# An antibody Fv against an OmpA family protein

We begin with an antibody Fv, a heavy and a light variable domain, sitting against a helical stretch of an OmpA family protein from Acetobacteraceae.

The target sequence: MRRLSCLVGFCLLSGCATFDGAPDTVGRKYVVFFTKGSASITGSGTGVVSHAAIAAKRSADYSVLVEGYAAANGDHDSEVLLSHARTEAVAAALRADGVEGSRIHEDPRPPSNEDRGVAARRVEIGFVSP

The starting design: VH: EVQLVESGGGLVQPGGSLRLSCAASGFTFSDVFMNWVRQAPGKGLEWVGEIRTKSNSYTTHYAESVKGRFTISRDDSKNSLYLQMNSLKTEDTAVYYCARRLTREFRGVSLYYFGGPWGQGTTVTVSS VL: DIVMTQTPLSLSVTPGQPASISCKSSQSLLAPGGMIYLNWVLQKPGQSPQRLIYEASNRDSGVPDRFSGSGSGTDFTLKISRVEAEDVGVYYCMQSRELATFGQGTKLEIK

This is the structural model for those sequences.
Amino acid sequence: MRRLSCLVGFCLLSGCATFDGAPDTVGRKYVVFFTKGSASITGSGTGVVSHAAIAAKRSADYSVLVEGYAAANGDHDSEVLLSHARTEAVAAALRADGVEGSRIHEDPRPPSNEDRGVAARRVEIGFVSP
Amino acid sequence: EVQLVESGGGLVQPGGSLRLSCAASGFTFSDVFMNWVRQAPGKGLEWVGEIRTKSNSYTTHYAESVKGRFTISRDDSKNSLYLQMNSLKTEDTAVYYCARRLTREFRGVSLYYFGGPWGQGTTVTVSS
Amino acid sequence: DIVMTQTPLSLSVTPGQPASISCKSSQSLLAPGGMIYLNWVLQKPGQSPQRLIYEASNRDSGVPDRFSGSGSGTDFTLKISRVEAEDVGVYYCMQSRELATFGQGTKLEIK
């Protein structure tokens, strides 16, 4: 059968689990949010990375761009380091979920006055055609 | 908010001793390297020395002009940096600032960020 | 020790005009991984030093966009596109690749 989850993962209920309706990954951006002062991926962030990794494997010809952000307020140098730490954490999680490391491009960005407050604490995962 | 507050400056005779303090707040003091920088009257900024973290065994480095006479220490439980100055010379007359260096390993490379915040300084005068 | 050399040591500028300060290091400040350990620090009259630029070209928080930094391995430039009265003070380049070393300073004055 085309359902191959028998011994490792059994997909019985889905005899209906087709690949129809898979999300379009081109142009889509996956966003992981972080709490203040943290680079830990928790809660829904783990799911976002897992979903992005599935999309990355479906789009094998694309590079995966991982852009880390930090707030422009507070302790500037600590925010610069958080941008790097967040980028690294997401890139590592993508590799753990099976994305080939040579496809992942990390871009930690310096804090910017254009990033407003709490929404700045994020990592964006995008796809770039060759 | 990040704050660095230097204290302990004063007037001392050549050959004397003085101990400076720097109180830190608004960041995790134990995670950062700490530095002393000085400025003689009418002169430029001069790096004096650095103390690293507990995970680096509190190693210290000094400018040649102060090596053997100055000792940097820290008390992480008090968020405090110290400069013990012995055998003081008139050339040591300056405003003394503390500054921090943040470091992180990123993809096998050490990133360093120096001197984002500065304190107001404390004045040491070495005069007969 | 990495030696930092600034030119000019003094600069007198009419308000609204551009200014440019050069800094040379005795060794490359470009590290593995692309990090450039060159900083610009301003000390306004009667004030403590404050960092303006880090990593050769990145403005610190709150620094106006009329300040820009550029440079390669050993040669660096700070530019002020339009000098304002509050820009007076002494500008230092500083390397942070190997401990820390400051240039001699460039005093900026208004004509």
């Amino acid at each position: 059968m085309r359902r191959l989850s028998c011994l490792v993962g059994f997909c019985l209920l889905s005899g209906c689990a087709t690949f129809d309706g898979a999300p379009d990954t081109v142009g889509r951006k996956y966003v992981v949010f972080f709490t203040k002062g943290s680079a830990s991926i928790t809660g829904s962030g783990t799911g976002v990375v897992s979903h992005a990794a599935i999309a990355a494997k479906r789009s094998a010809d694309y590079s995966v761009l991982v852009e880390g952000y930090a707030a422009a307020n507070g302790d500037h140098d600590s925010e610069v380091l958080l941008s790097h730490a967040r980028t690294e954490a997401v890139a590592a999680a993508l590799r753990a979920d099976g994305v080939e490391g040579s496809r992942i491009h990390e871009d930690p960005r310096p804090p910017s006055n254009e990033d407003r407050g709490v929404a700045a604490r994020r990592v964006e995962i995008g796809f770039v055609s060759p | 908010e990040v704050q660095l507050v230097e204290s302990g400056g004063g007037l001392v005779q050549p050959g004397g001793s003085l101990r400076l303090s720097c109180a830190a707040s608004g960041f995790t003091f134990s995670d950062v390297f700490m530095n002393w920088v000085r400025q003689a009257p009418g002169k430029g900024l001069e790096w004096v020395g650095e103390i690293r973290t507990k995970s680096n065994s509190y190693t210290t480095h000094y400018a040649e002009s102060v090596k053997g006479r100055f000792t940097i220490s820290r008390d992480d439980s008090k968020n405090s940096l110290y400069l013990q100055m012995n055998s003081l010379k008139t050339e040591d007359t300056a405003v003394y600032y503390c500054a921090r260096r943040l470091t992180r390993e990123f993809r096998g490379v050490s990133l360093y960020y120096f001197g984002g915040p500065w304190g107001q300084g404390t004045t040491v005068t070495v005069s007969s | 020790d990495i030696v930092m050399t600034q030119t000019p040591l003094s600069l007198s500028v009419t308000p609204g005009q551009p200014a440019s300060i050069s800094c040379k290091s005795s060794q490359s400040l470009l590290a593995p991984g692309g990090m450039i350990y060159l900083n610009w620090v301003l000390q306004k009259p009667g004030q403590s030093p404050q960092r303006l630029i880090y990593e050769a070209s990145n403005r610190d928080s709150g620094v106006p966009d009329r300040f820009s930094g550029s440079g390669s391995g050993t040669d660096f430039t700070l530019k002020i596109s339009r000098v304002e009265a509050e820009d007076v003070g002494v500008y230092y380049c500083m390397q942070s690749r190997e401990l820390a070393t400051f240039g001699q300073g460039t005093k900026l004055e208004i004509k």

Every structure and outcome here is a computed prediction, untested at the bench. I label binder residues heavy or light, numbering sequentially along each chain rather than by an antibody scheme.

CDR-H3 makes most of the contacts. Heavy L102, R104, F106, L111 and Y113 lie along the target from D77 to E88, and heavy R100, R104 and R107 form salt bridges with target D75, E88 and E106, respectively. From the framework, light R51 pairs with target D77, while light Y54 rests on target H76 and V80. Each round modifies the best design so far.

1. With heavy R104Y and light G33F, predicted recognition of the target improves over the starting design. In CDR-H3, the tyrosine gives up the salt bridge to target E88, but keeps L81 and A85 and reaches A39. In CDR-L1, where glycine has no lasting contact, phenylalanine lies against target E88 and gains a backbone hydrogen bond with H84. The added aromatic surface seems to outweigh the lost charge pair, though we cannot divide the credit. We carry both replacements forward.

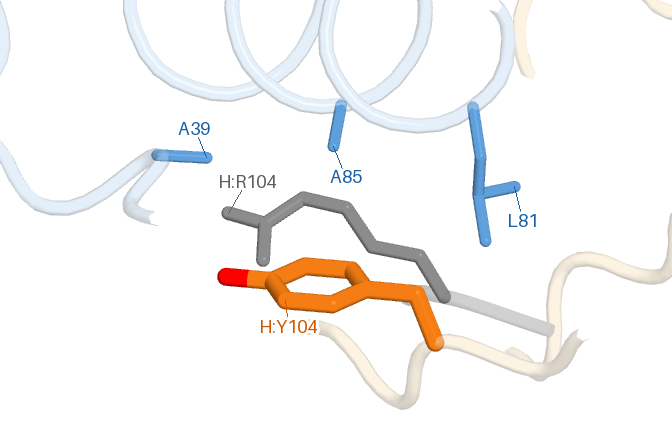
Heavy R104Y beside target A39, L81 and A85, with the old side chain in gray overlaid on the new pose, the new one in orange and the target in blue. Each close-up shows one of several predicted models, with close polar atoms joined by dashes; the text follows the consensus of the predictions, so the two can differ.

2. Heavy L102I, light E55R and light N58S are expected to weaken the complex greatly. Beforehand, heavy L102 sits on target D77 and S78, while in CDR-L2 light E55 hydrogen-bonds to target H84 and light N58 grazes P110. The variant cannot be placed reliably, so we can only speculate: arginine may suit the histidine poorly, or isoleucine's branching may spoil the fit. We keep none of them.

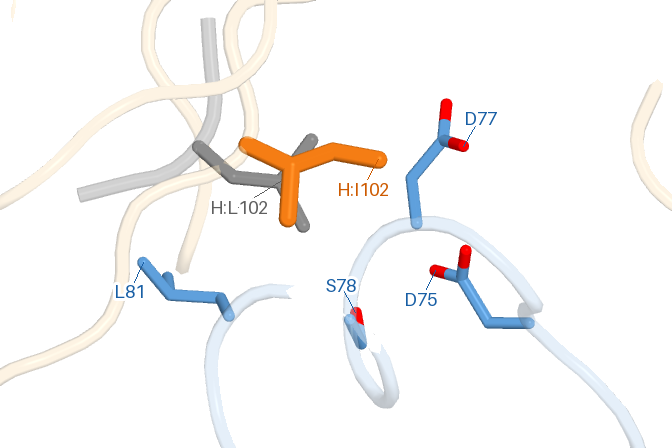
Heavy L102I, overlaid on the earlier pose, near target D75, D77, S78 and L81.

3. With heavy R100H and heavy Y104W, the interface is likely far worse than in the best design so far. No dependable binding position emerges. Histidine, shorter and mostly neutral, would struggle to preserve the salt bridge to target D75, and tryptophan may be too bulky where tyrosine meets A39, L81 and A85. Either could be responsible, and we drop both.

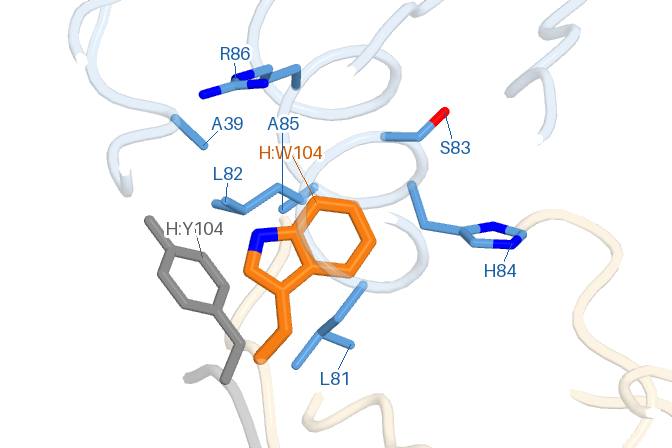
Heavy Y104W, overlaid on the earlier pose, near target A39, L81, L82 and A85.

4. For heavy R100S with heavy L111I, the predicted outcome is a large loss of affinity. We have no trustworthy new contacts to inspect. Serine lacks the charge and reach that arginine offers target D75, and isoleucine reshapes a side chain lying on L81 and A85. The lost charge is a plausible cause, but this round does not isolate it. Neither replacement stays.

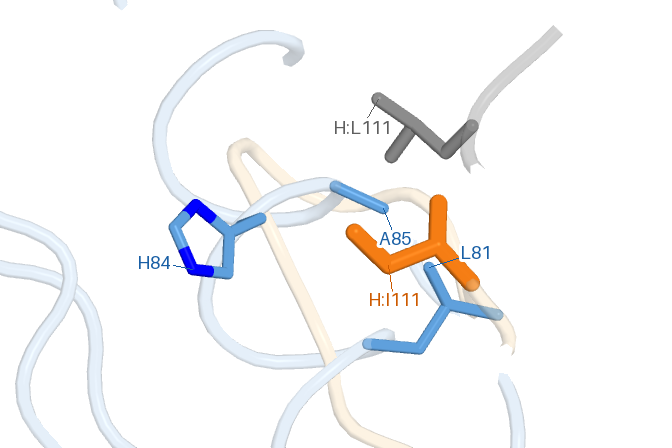
Heavy L111I, overlaid on the earlier pose, near target L81, H84 and A85.

5. Grafting heavy L111F, light Y54R and light E55M onto the best design so far sharply loosens its modelled grip. The original residues cover target L81 and A85, hydrogen-bond to H76, and hydrogen-bond to H84, respectively. The variant's placement is uncertain, but adding bulk at one contact while changing two polar partners may be too disruptive. We set it aside.

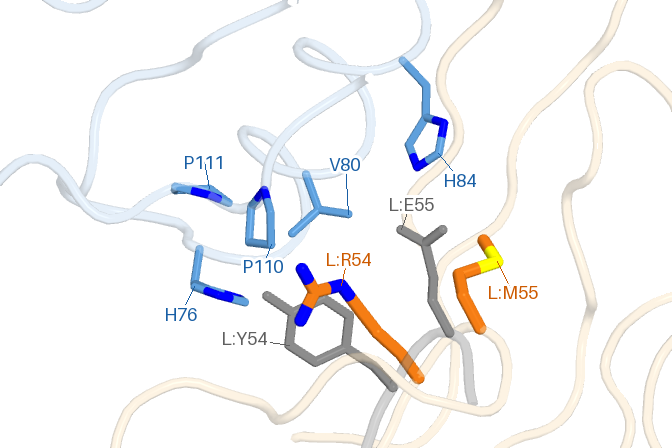
Light Y54R and E55M, overlaid on the earlier pose, near target H76, V80 and H84.

6. Carrying heavy R100F, heavy G116E and light F33Y, the binder is predicted to attach far less firmly. It finds no convincing pose. Phenylalanine cannot form the salt bridge to target D75, and glutamate puts a negative charge where glycine skims another acid, D77. The tyrosine adds a hydroxyl to the ring lying on target E88. I suspect a charge mismatch, and we stay with the round 1 design.

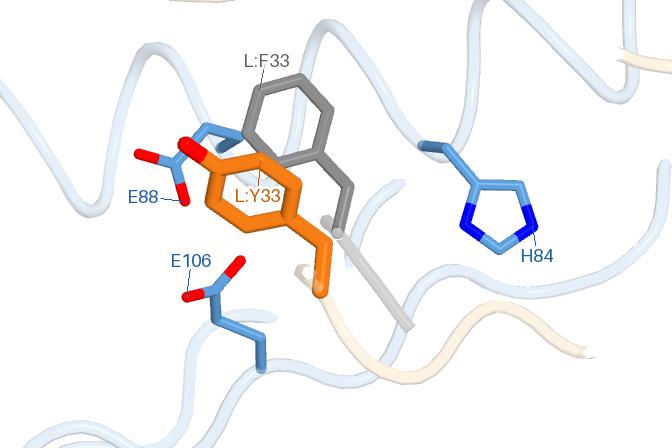
Light F33Y, overlaid on the earlier pose, near target H84, E88 and E106.

7. In the variant with heavy R100Q and heavy F106R, computed recognition is much poorer. Glutamine offers target D75 no positive charge, and arginine replaces a ring resting on E88 and A89. We might imagine that arginine pairing with E88, but there is no reliable structure to support the idea. Both replacements are discarded.

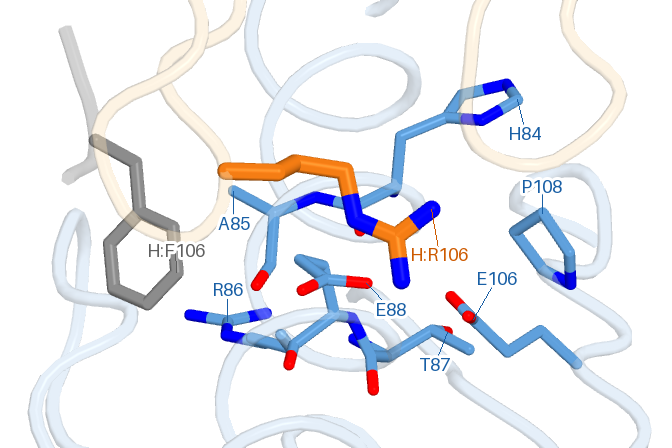
Heavy F106R, overlaid on the earlier pose, near target H84, A85, E88 and E106.

8. Heavy Y113L and light M35L are expected to strengthen the complex greatly. The CDR-H3 leucine retains target D77 and V80, the CDR-L1 leucine retains H84, and both now touch L81. Heavy F106 also picks up target A85. Closer nonpolar packing around L81 may contribute, although the replacements are not tested separately. This becomes the best design so far.

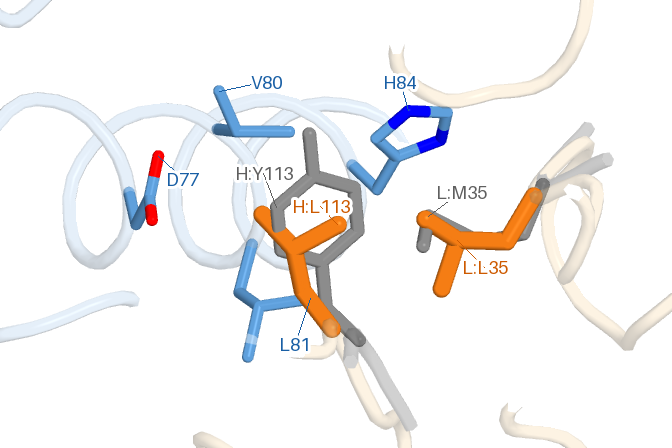
Heavy Y113L and light M35L with target D77, V80, L81 and H84.

9. With heavy T103W, F106Y and R107Y, the interface is likely about equal to that of the best design so far. Tryptophan, like threonine, only brushes target L81. Both new tyrosines hydrogen-bond to target E106, and a positive charge near target R95 disappears. However, heavy Y104 loses its hold on target L82 and the A39 backbone, and light F33 loses its hydrogen bond with H84. Gains and losses may cancel, and we keep the round 8 design.

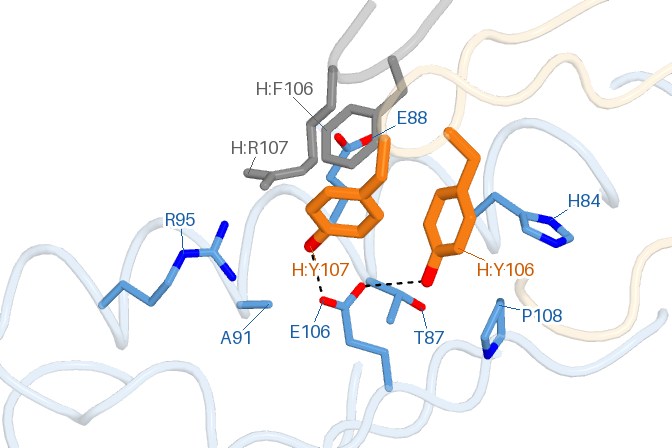
Heavy F106Y and R107Y near target H84, E88, R95 and E106, with the old binder overlaid on the new pose.

10. For heavy L113F, heavy P117N and light E55Q, the prediction is essentially no change in affinity. Phenylalanine holds target D77 and V80 but releases L81, which heavy L111 takes up. Heavy position 117 remains at the fringe of target D77. Glutamine preserves the hydrogen bond to target H84, suggesting that this contact needs no negative charge, while light Y54 loses its bond to H76. Nothing is carried forward.

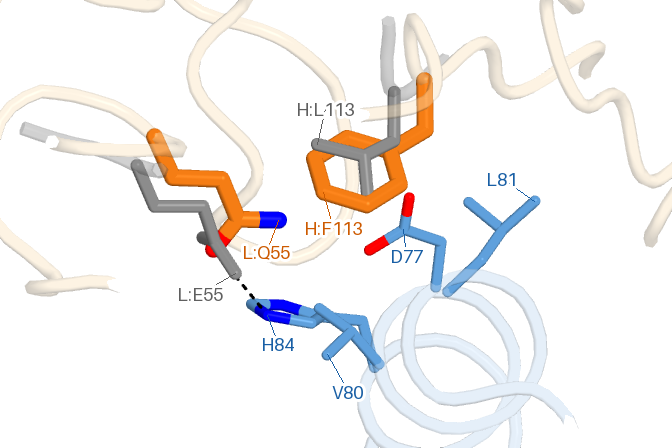
Heavy L113F and light E55Q with target D77, V80, L81 and H84.

11. Adding light L35M and light N58Y to the best design so far leaves its predicted grip about the same. Methionine reaches target L81 and H84 just as leucine does, and tyrosine turns a glancing touch on P110 into packing, with no evident net benefit. This hints that heavy Y113L matters more in round 8, although N58Y could mask a loss. We retain the round 8 design.

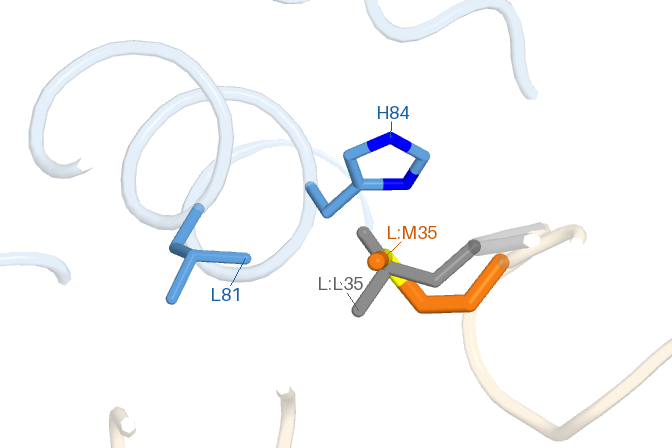
Light L35M with target L81 and H84.

12. Carrying heavy T103M and light Y54M, the binder is expected to attach less firmly. Heavy M103 has no stable contact, where threonine grazes target L81. Light M54 still lies on target H76 and V80 but lacks tyrosine's hydrogen bond. The binder also shifts: despite some new contacts, heavy L102 leaves target S78, and heavy Y104 loses L82 and its bond to A39. The light tyrosine may help set the orientation. We keep neither replacement.

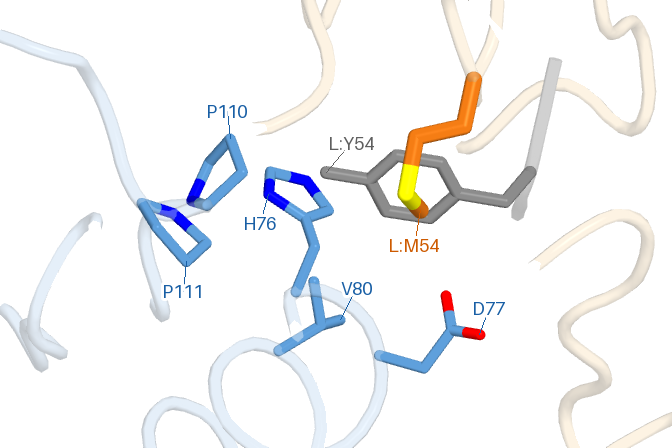
Light Y54M with target H76, D77 and V80.

13. With heavy R100G, light G34Q and light E55Q, predicted recognition is far poorer. The new arrangement is unresolved, but glycine removes a side chain that now bridges both target D75 and D77. Light G34Q adds bulk close to target H84. Since light E55Q appears tolerated in round 10, suspicion falls on the other two, especially the loss of arginine. The round 8 design stands.

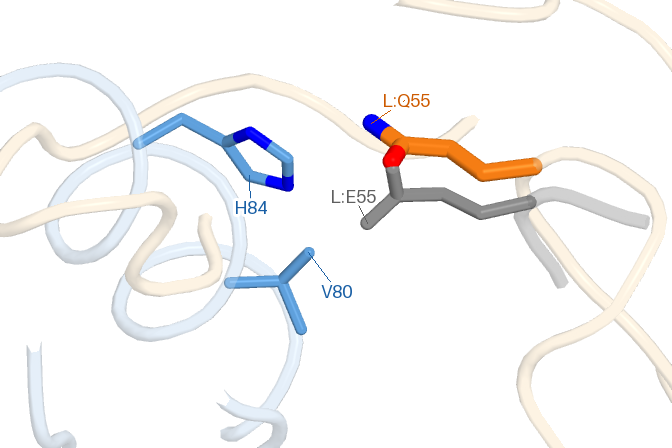
Light E55Q, overlaid on the earlier pose, near target V80 and H84.

14. Heavy R107T, light L35M and light E55Y are expected to strengthen the complex. Threonine makes no lasting contact, but removes a positive charge near target R95. Light Y55 lies against target H84 without glutamate's hydrogen bond, light M35 keeps H84 while releasing L81, and heavy L111 joins them on the histidine. Meanwhile, heavy L113 leaves target L81, and light F33 and Y54 lose their hydrogen bonds. Less repulsion and better packing around H84 may outweigh those losses, though the contacts alone do not settle it. We keep all three.

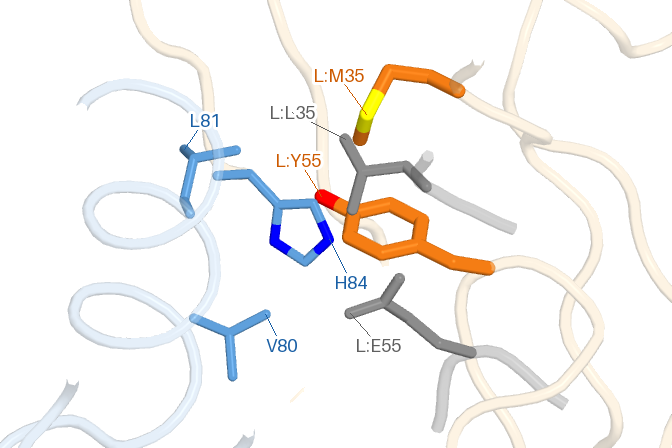
Light E55Y and L35M with target V80, L81 and H84.

The round 14 design is the best overall, with a confidently modelled interface and predicted binding far better than at the start. It carries heavy R104Y, R107T and Y113L with light G33F and E55Y, while light position 35 is back to methionine.

The final sequence: VH: EVQLVESGGGLVQPGGSLRLSCAASGFTFSDVFMNWVRQAPGKGLEWVGEIRTKSNSYTTHYAESVKGRFTISRDDSKNSLYLQMNSLKTEDTAVYYCARRLTYEFTGVSLYLFGGPWGQGTTVTVSS VL: DIVMTQTPLSLSVTPGQPASISCKSSQSLLAPFGMIYLNWVLQKPGQSPQRLIYYASNRDSGVPDRFSGSGSGTDFTLKISRVEAEDVGVYYCMQSRELATFGQGTKLEIK

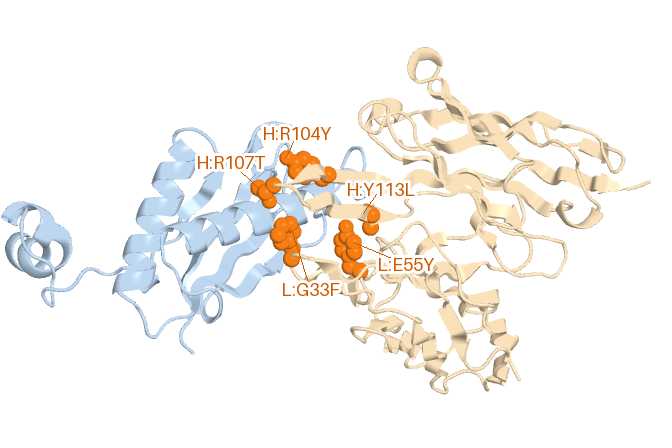
The whole final complex, with the target in pale blue, the binder in pale orange and side chains that differ from the start as orange spheres.

So what does this target want? At its acidic D75 and D77, the predictions favor positive partners, here heavy R100 and light R51. Every variant replacing heavy R100 fares far worse, although each has other changes too, and light R51 is never varied.

Along the helix, they favor aromatic and nonpolar side chains. Heavy Y104 covers target L81, L82 and A85 and hydrogen-bonds to the A39 backbone. Heavy L102 and L113 cover target D77, S78 and V80, while heavy F106 and light F33 lie on E88. Heavy L111, light M35 and light Y55 surround target H84. There appears to be room for phenylalanine at heavy 113 and leucine at light 35.

With the caution that these replacements all come in groups, the predictions favor keeping light Y54 and the leucines at heavy 102 and 111. They argue against removing the charge facing target D75, adding an acid beside D77, or leaving a positive charge near R95. And extra hydrogen bonds at the edge offer no predicted gain when contacts elsewhere are lost in exchange.